# Antibody Fv designs against the HigA antidote protein

The target is a bacterial HigA family addiction module antidote protein: MVRIPTHRQPTPPGEMLLEEFLLPMSITQRQLADAIHVPYQRINEIVNGRRGITPATALRLAKFFEVSPDFWMNLQLRWDLYQAQQSESHGLQNNKKQGACPHRQNSKWQFW

The starting Fv, with each chain numbered sequentially: VH: QVQLVQSGAEVKKPGASVKVSCRASGYTFTKHAIHWVRQAPGQGLEWMGWSFPKDGRANYTQKFQGRVTLTTDTSINTAYMELSRLRPDDTAVYYCARFDIYGDDDDYEQPWGQGTLVTVSS VL: QSVLTQPPSASGSPGQSVTISCTGTSNMVDFMVFLSWYQHHPGKAPKLMIYEVSKRPSGVPDRFSGSKSGNTASLTVSGLQAEDEADYYCNSLYKPGTWVFGGGTKLTVL

Folding the sequences together gives this model.
Amino acid sequence: MVRIPTHRQPTPPGEMLLEEFLLPMSITQRQLADAIHVPYQRINEIVNGRRGITPATALRLAKFFEVSPDFWMNLQLRWDLYQAQQSESHGLQNNKKQGACPHRQNSKWQFW
Amino acid sequence: QVQLVQSGAEVKKPGASVKVSCRASGYTFTKHAIHWVRQAPGQGLEWMGWSFPKDGRANYTQKFQGRVTLTTDTSINTAYMELSRLRPDDTAVYYCARFDIYGDDDDYEQPWGQGTLVTVSS
Amino acid sequence: QSVLTQPPSASGSPGQSVTISCTGTSNMVDFMVFLSWYQHHPGKAPKLMIYEVSKRPSGVPDRFSGSKSGNTASLTVSGLQAEDEADYYCNSLYKPGTWVFGGGTKLTVL
Repeated sequence: MVRIPTHRQPTPPGEMLLEEFLLPMSITQRQLADAIHVPYQRINEIVNGRRGITPATALRLAKFFEVSPDFWMNLQLRWDLYQAQQSESHGLQNNKKQGACPHRQNSKWQFW
Repeated sequence: QVQLVQSGAEVKKPGASVKVSCRASGYTFTKHAIHWVRQAPGQGLEWMGWSFPKDGRANYTQKFQGRVTLTTDTSINTAYMELSRLRPDDTAVYYCARFDIYGDDDDYEQPWGQGTLVTVSS
Repeated sequence: QSVLTQPPSASGSPGQSVTISCTGTSNMVDFMVFLSWYQHHPGKAPKLMIYEVSKRPSGVPDRFSGSKSGNTASLTVSGLQAEDEADYYCNSLYKPGTWVFGGGTKLTVL
């Protein structure tokens, strides 16, 4: 099932890291990078939106902040789908549906 | 100049509450957490918690859960620490501070308030 | 009862060196990058002397130095002066978003 935000941009993962974690906890990007054993540039690029959170980085962040790796990966997934929706809007318009959905109250999409 | 200026000394009876203010100047108040630290007579420094002015979140040590409220008012760049159900062993000097050590500016000292003495006695 | 353990006192003569230790619990090894040292004179706010184990803020004399080994940090004050007589506290993150001070060490200059 594909869920795409329709009324507002989701929070960028780097913004979540900076605004919800680093700033309130008084942790620098350099201190975080040192603590989780990654280059400073990786943290800086994530915070500034130039790099995504990979599963490897998500595991390191999850261990350090004592949250589920799913927290970070779900943020990245929603962001990537939103960005893809914005850049692919013309292609999706050309990808026509076959007929109207006849079963509106029971229609569910499942991916196998 | 970065400054944290605290309210004056207070004398309270057991069971009362106290609210200490900490007015910030010289920096962007919403970008930095305010931490609260106390020192009782003859004791060491004790970290109490922080509040984050941008969104009003706070975190406290378990010792103070249920008795401490850390708030901010961004319209006047002021943080508050309120401690309720005061006991004589809450007598202490209470400090506000920023703990972020980063000034990439090497001339920056870490800002601390001057301290507020709270005396709790019958 | 702090998770950061310091000796209650230390002393040295003028011109000598003194080292003050700060030992965290085993879970603090990953947080030692956050370890700082504070000097506290009565009647004044605490002053940051060392941050990130070994870095000095502007204005702190280079006779104050810090180091670590495992979960133990050390503050060394060389060339002791009378003004160095104070209480010294280590401080660190202990959990995400939660800070702690050591119990403090009273440094006496003889």

All structures and binding outcomes here are computed predictions, not measurements.

## The CDR loops around the target's E20, F64 and R30

The first design combines heavy-chain R57G with light-chain F34W, and the predicted consequence is a large loss of binding against the template (the best design so far, here the start). In the template, R57 forms a salt bridge and a backbone hydrogen bond with the target's E20, while F34 sits against the target's I27, Q31, A35 and F64. Glycine cannot supply the salt bridge, and tryptophan may be too bulky. The variant cannot be placed reliably, so neither cause is established.

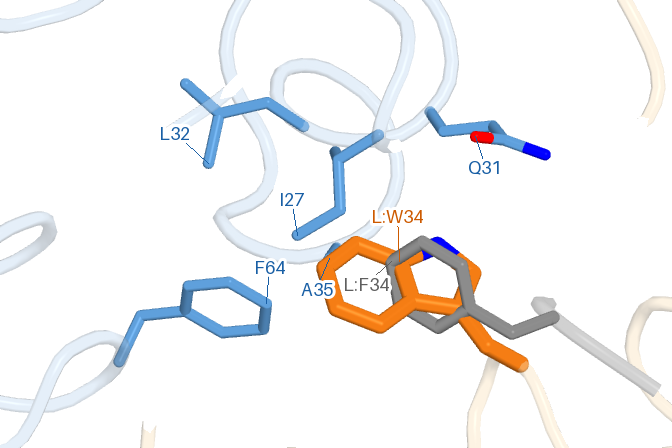
Light-chain F34W, with the old side chain in gray, the new one in orange, and the target's I27, Q31, L32, A35 and F64 in blue. Dashes in these pictures mark polar contacts in a single prediction; the text goes by what most predictions agree on, which may be fewer bonds.

With heavy-chain D100Q and light-chain P96R, predicted binding is weaker than the template's. Glutamine meets the target's S26 as aspartate does. P96 rests against the target's F65 and E66, whereas arginine only grazes E66 and forms no salt bridge despite its opposite charge. Either replacement could be responsible.

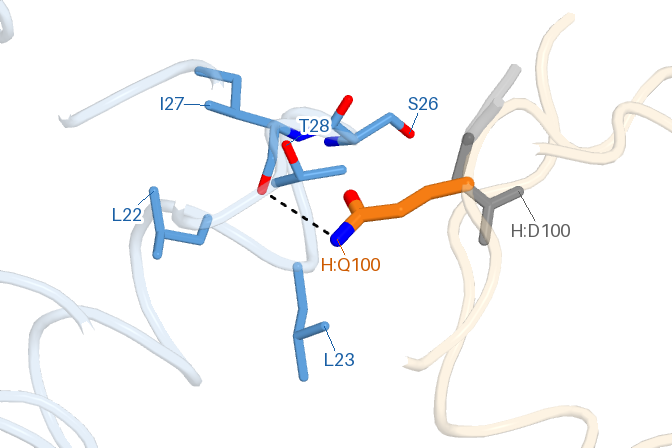
Heavy-chain D100Q beside the target's L23, S26, I27 and T28.

Taken together, heavy-chain G103D and light-chain F31Y are expected to bind the target more tightly. G103 has no steady contact, but aspartate reaches the target's R30, a plausible partner for a negative charge. Y31 keeps phenylalanine's contact with the target's F64. The new CDR-H3 contact is the visible difference, though neither replacement is tested alone. This design becomes the template.

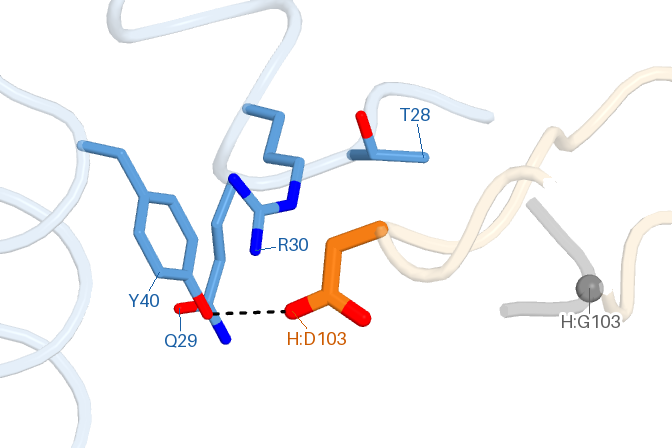
Heavy-chain G103D near the target's T28, Q29 and R30, with the old binder overlaid on the new pose.

Next the binder is altered by heavy-chain D55N alone, and its modelled grip tightens. D55 in CDR-H2 puts a negative charge close to the target's E20. Asparagine is similar in size but neutral, and only brushes the target's E19 and E20, so relief of repulsion is the likely benefit. Heavy-chain W50 also gains contact with the target's M25, while heavy-chain R57 loses the target's P24. N55 is carried forward.

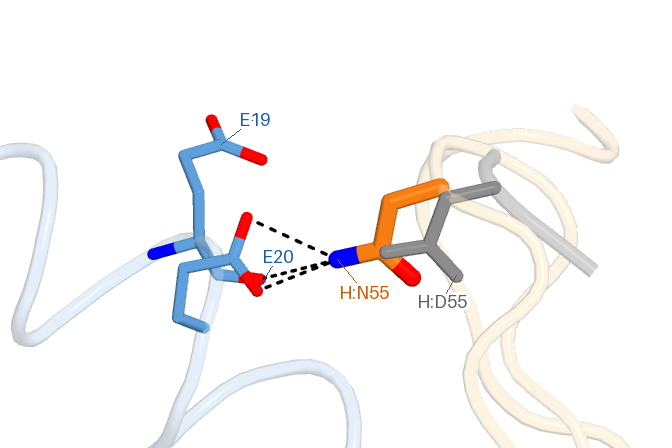
Heavy-chain D55N beside the target's E19 and E20.

## CDR-L3 and the target's F65 and E66

Per the model, light-chain P96M moves binding neither up nor down. Methionine gives up the target's F65 but keeps contact with E66 and adds a backbone hydrogen bond to it. Light-chain L93 gains the target's F64, light-chain W99 bonds to the backbone of the target's M25, and light-chain V33 loses the target's D34. These shifts apparently cancel out, and the template keeps proline.

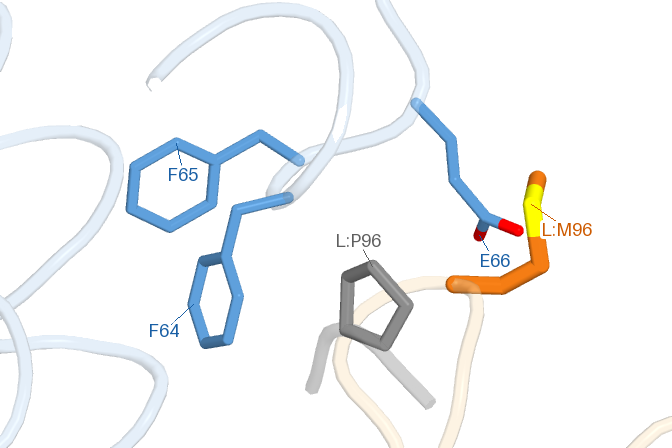
Light-chain P96M with the target's F64, F65 and E66.

The form carrying light-chain P96E and G97N is predicted to grip less tightly than the template. N97 makes fuller contact with the target's M25 than glycine does. E96 has the backbone hydrogen bond to the target's E66 seen with methionine, but lacks the accompanying packing. Placing one acid near another may be the cost, although losing the flexible glycine could also matter.

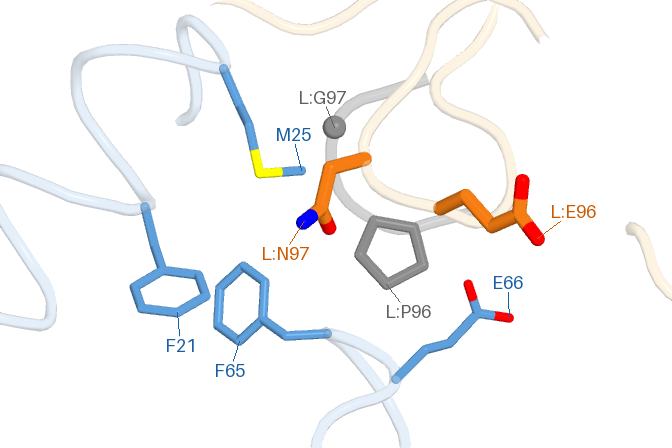
Light-chain P96E and G97N near the target's M25, F65 and E66, with the old binder overlaid on the new pose.

For heavy-chain N55Y, D100Q and D103W with light-chain P96Y, the computed result is a large loss of binding. Y55 and Q100 turn glancing contacts into fuller ones, with the target's E19 and E20 and with its S26, respectively. W103 trades a light touch on the target's R30 for L23 and T28, and Y96 retains only the target's E66. More contact is evidently not enough. The aromatic rings may suit these largely polar surroundings poorly, but no single culprit emerges.

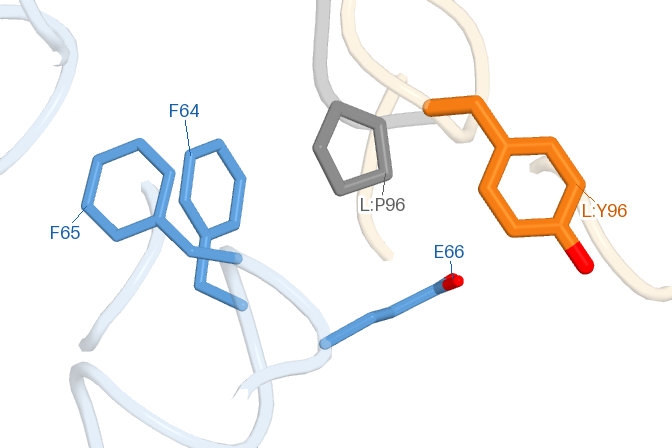
Light-chain P96Y with the target's F64, F65 and E66.

## The heavy chain along the target's P24 to R30

Predicted binding for heavy-chain A33S, I101G, Y102D and Q110V is stronger than for the template. A33 simply rests against the target's P24, whereas serine hydrogen-bonds to its backbone. In CDR-H3, I101 skims the target's T28 and Q31, and glycine skims L23, S26, I27 and T28. D102 lightly touches the target's T28, where tyrosine has no steady contact, and position 110 has none before or after.

The unchanged heavy-chain D103 now lies against the target's T28 and Q29 and hydrogen-bonds to the backbone of Q29. Smaller neighbors may let it settle at the start of this helix, where exposed backbone NH groups typically welcome an aspartate. The credit belongs to the set, and all four replacements enter the template.

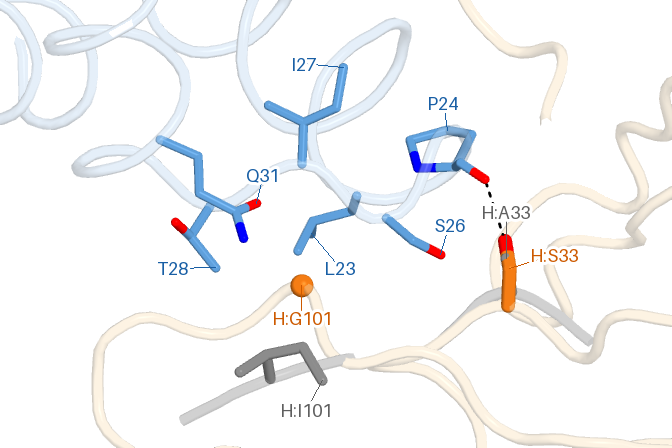
Heavy-chain A33S and I101G beside the target's L23, P24, S26, I27, T28 and Q31.

Taken alone, heavy-chain F99W is expected to bind about as tightly as the template. Both rings only graze the target's S26, so the larger one adds nothing apparent. F99 stays.

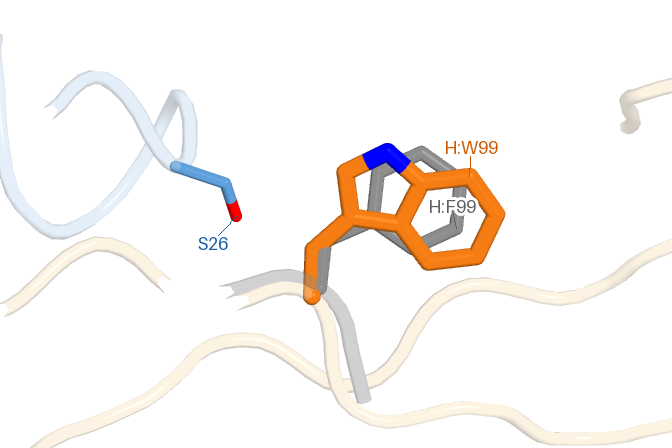
Heavy-chain F99W near the target's S26.

## The light-chain patch and the heavy-chain polar contacts

The binder is then altered by light-chain F34Y, which loosens its predicted grip. Tyrosine touches the same target residues as phenylalanine (I27, Q31, A35 and F64), while neighboring light-chain V33 loses the target's Q31. The contacts explain little, but this mostly nonpolar patch may have no room or partner for a hydroxyl. That would also fit the earlier design containing the bulkier tryptophan.

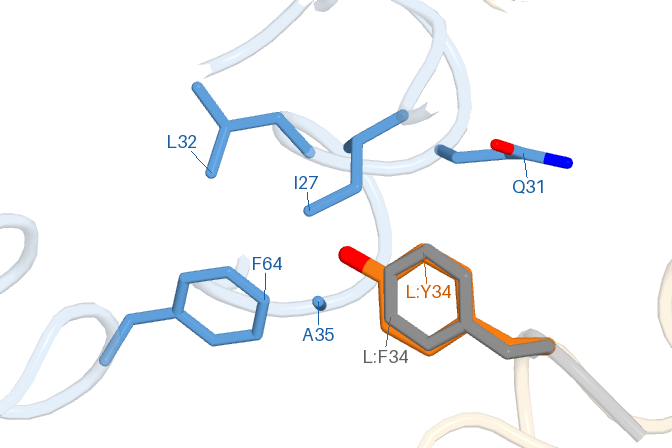
Light-chain F34Y among the target's I27, Q31, L32, A35 and F64.

After heavy-chain S33F, K54T, D100L and D103N, modelled binding moves sharply downward. In the template, S33 bonds to the backbone of the target's P24, K54 forms a salt bridge with the target's E19, and D100 brushes the target's S26 and T28. D103 hydrogen-bonds to the target's T28 and the backbones of Q29 and R30. The replacements remove a hydroxyl and three charges, plausibly undoing several polar contacts at once, but there is no dependable pose to confirm this.

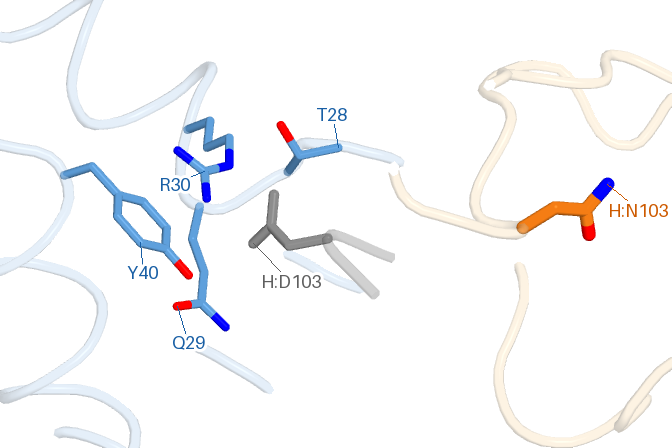
Heavy-chain D103N near the target's T28, Q29 and R30, with the variant overlaid on the template's pose.

The form with heavy-chain F52L and K54E plus light-chain D30G and Y31I is predicted to grip far less tightly. F52 normally covers the target's L23 and P24, Y31 meets its F64, and D30 only skirts its A35, H37 and K63. Two aromatic rings disappear, and the lysine paired with the target's E19 becomes an acid that should repel it. The model finds no convincing complex, so these remain inferences.

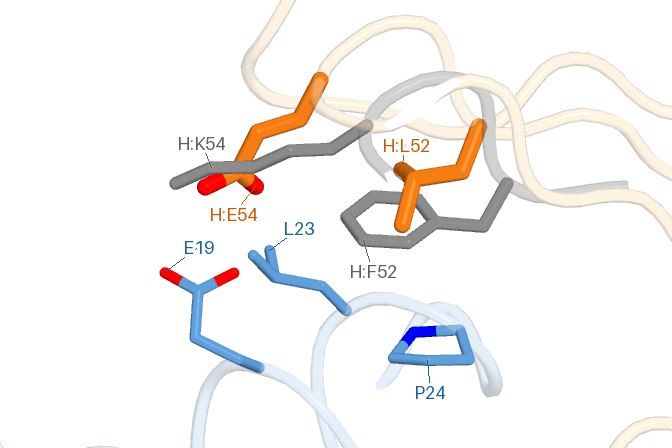
Heavy-chain F52L and K54E with the target's E19, L23 and P24.

Light-chain E52L with L93Y brings a predicted loss of binding. Leucine still touches the target's Q31 but cannot make glutamate's hydrogen bond to it. Y93 keeps the target's I27 and adds F64, while light-chain V33 and P96 lose the target's Q31 and M25, respectively. The missing bond or crowding by tyrosine could outweigh the added contact.

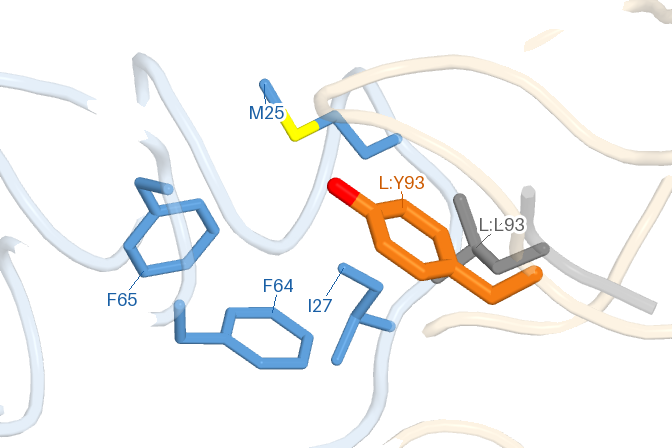
Light-chain L93Y among the target's M25, I27, F64 and F65.

With heavy-chain W50L and light-chain V33K, E52S and G97I, computed binding is far weaker than the template's. L50 keeps the target's P24 but loses M25. K33 exchanges valine's packing against the target's Q31 and D34 for a hydrogen bond to the D34 backbone, without a salt bridge. S52 retains the bond to the target's Q31 but not the packing, and I97 gains fuller contact with the target's M25 and reaches F65. New hydrogen bonds elsewhere apparently fail to offset the lost packing, though the four effects cannot be separated.

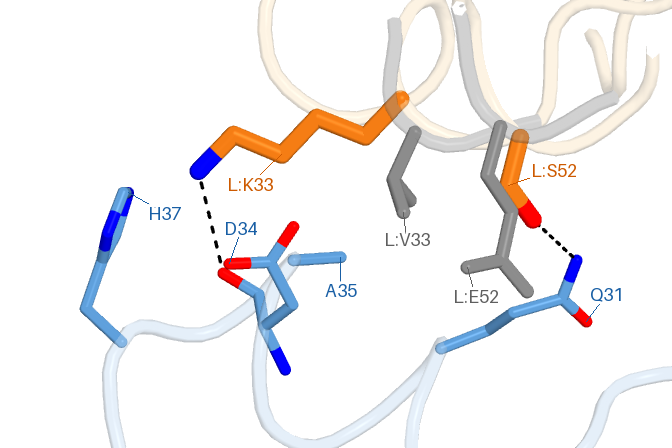
Light-chain V33K and E52S near the target's Q31, D34, A35 and H37.

## What the target wants from a binder

The best design carries heavy-chain A33S, D55N, I101G, Y102D, G103D and Q110V with light-chain F31Y. It has a confidently modelled interface and is predicted to bind far better than the start.

Its sequence: VH: QVQLVQSGAEVKKPGASVKVSCRASGYTFTKHSIHWVRQAPGQGLEWMGWSFPKNGRANYTQKFQGRVTLTTDTSINTAYMELSRLRPDDTAVYYCARFDGDDDDDDYEVPWGQGTLVTVSS VL: QSVLTQPPSASGSPGQSVTISCTGTSNMVDYMVFLSWYQHHPGKAPKLMIYEVSKRPSGVPDRFSGSKSGNTASLTVSGLQAEDEADYYCNSLYKPGTWVFGGGTKLTVL

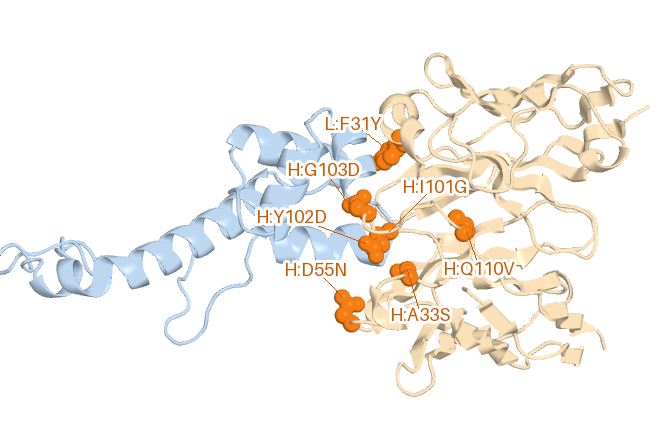
The final complex, with the target in pale blue, the binder in pale orange and the side chains that differ from the start as orange spheres.

On the heavy chain, the predictions favor positive K54 and R57 facing the target's E19 and E20, with neutral N55 between them. Aromatic W50 and F52 cover the target's L23 to M25, while S33 and H35 hydrogen-bond to the target's P24 backbone and S26. A CDR-H3 with small residues at 101 and 102 presents D103 to the target's T28 to R30.

On the light chain, they favor F34 against the target's I27, Q31, A35 and F64, supported by Y31, V33 and L93. E52 supplies a hydrogen bond to the target's Q31, and W99 one to its M25 backbone. Light-chain 96 tolerates methionine, and heavy-chain 99 tryptophan, without predicted gain.

The clearest things to avoid are an acid at heavy-chain 55 and tyrosine at light-chain 34, since both are tested through single replacements. Removing the CDR-H2 salt bridges or adding bulk merely to gain contact also looks unfavorable, although that evidence comes from combined replacements.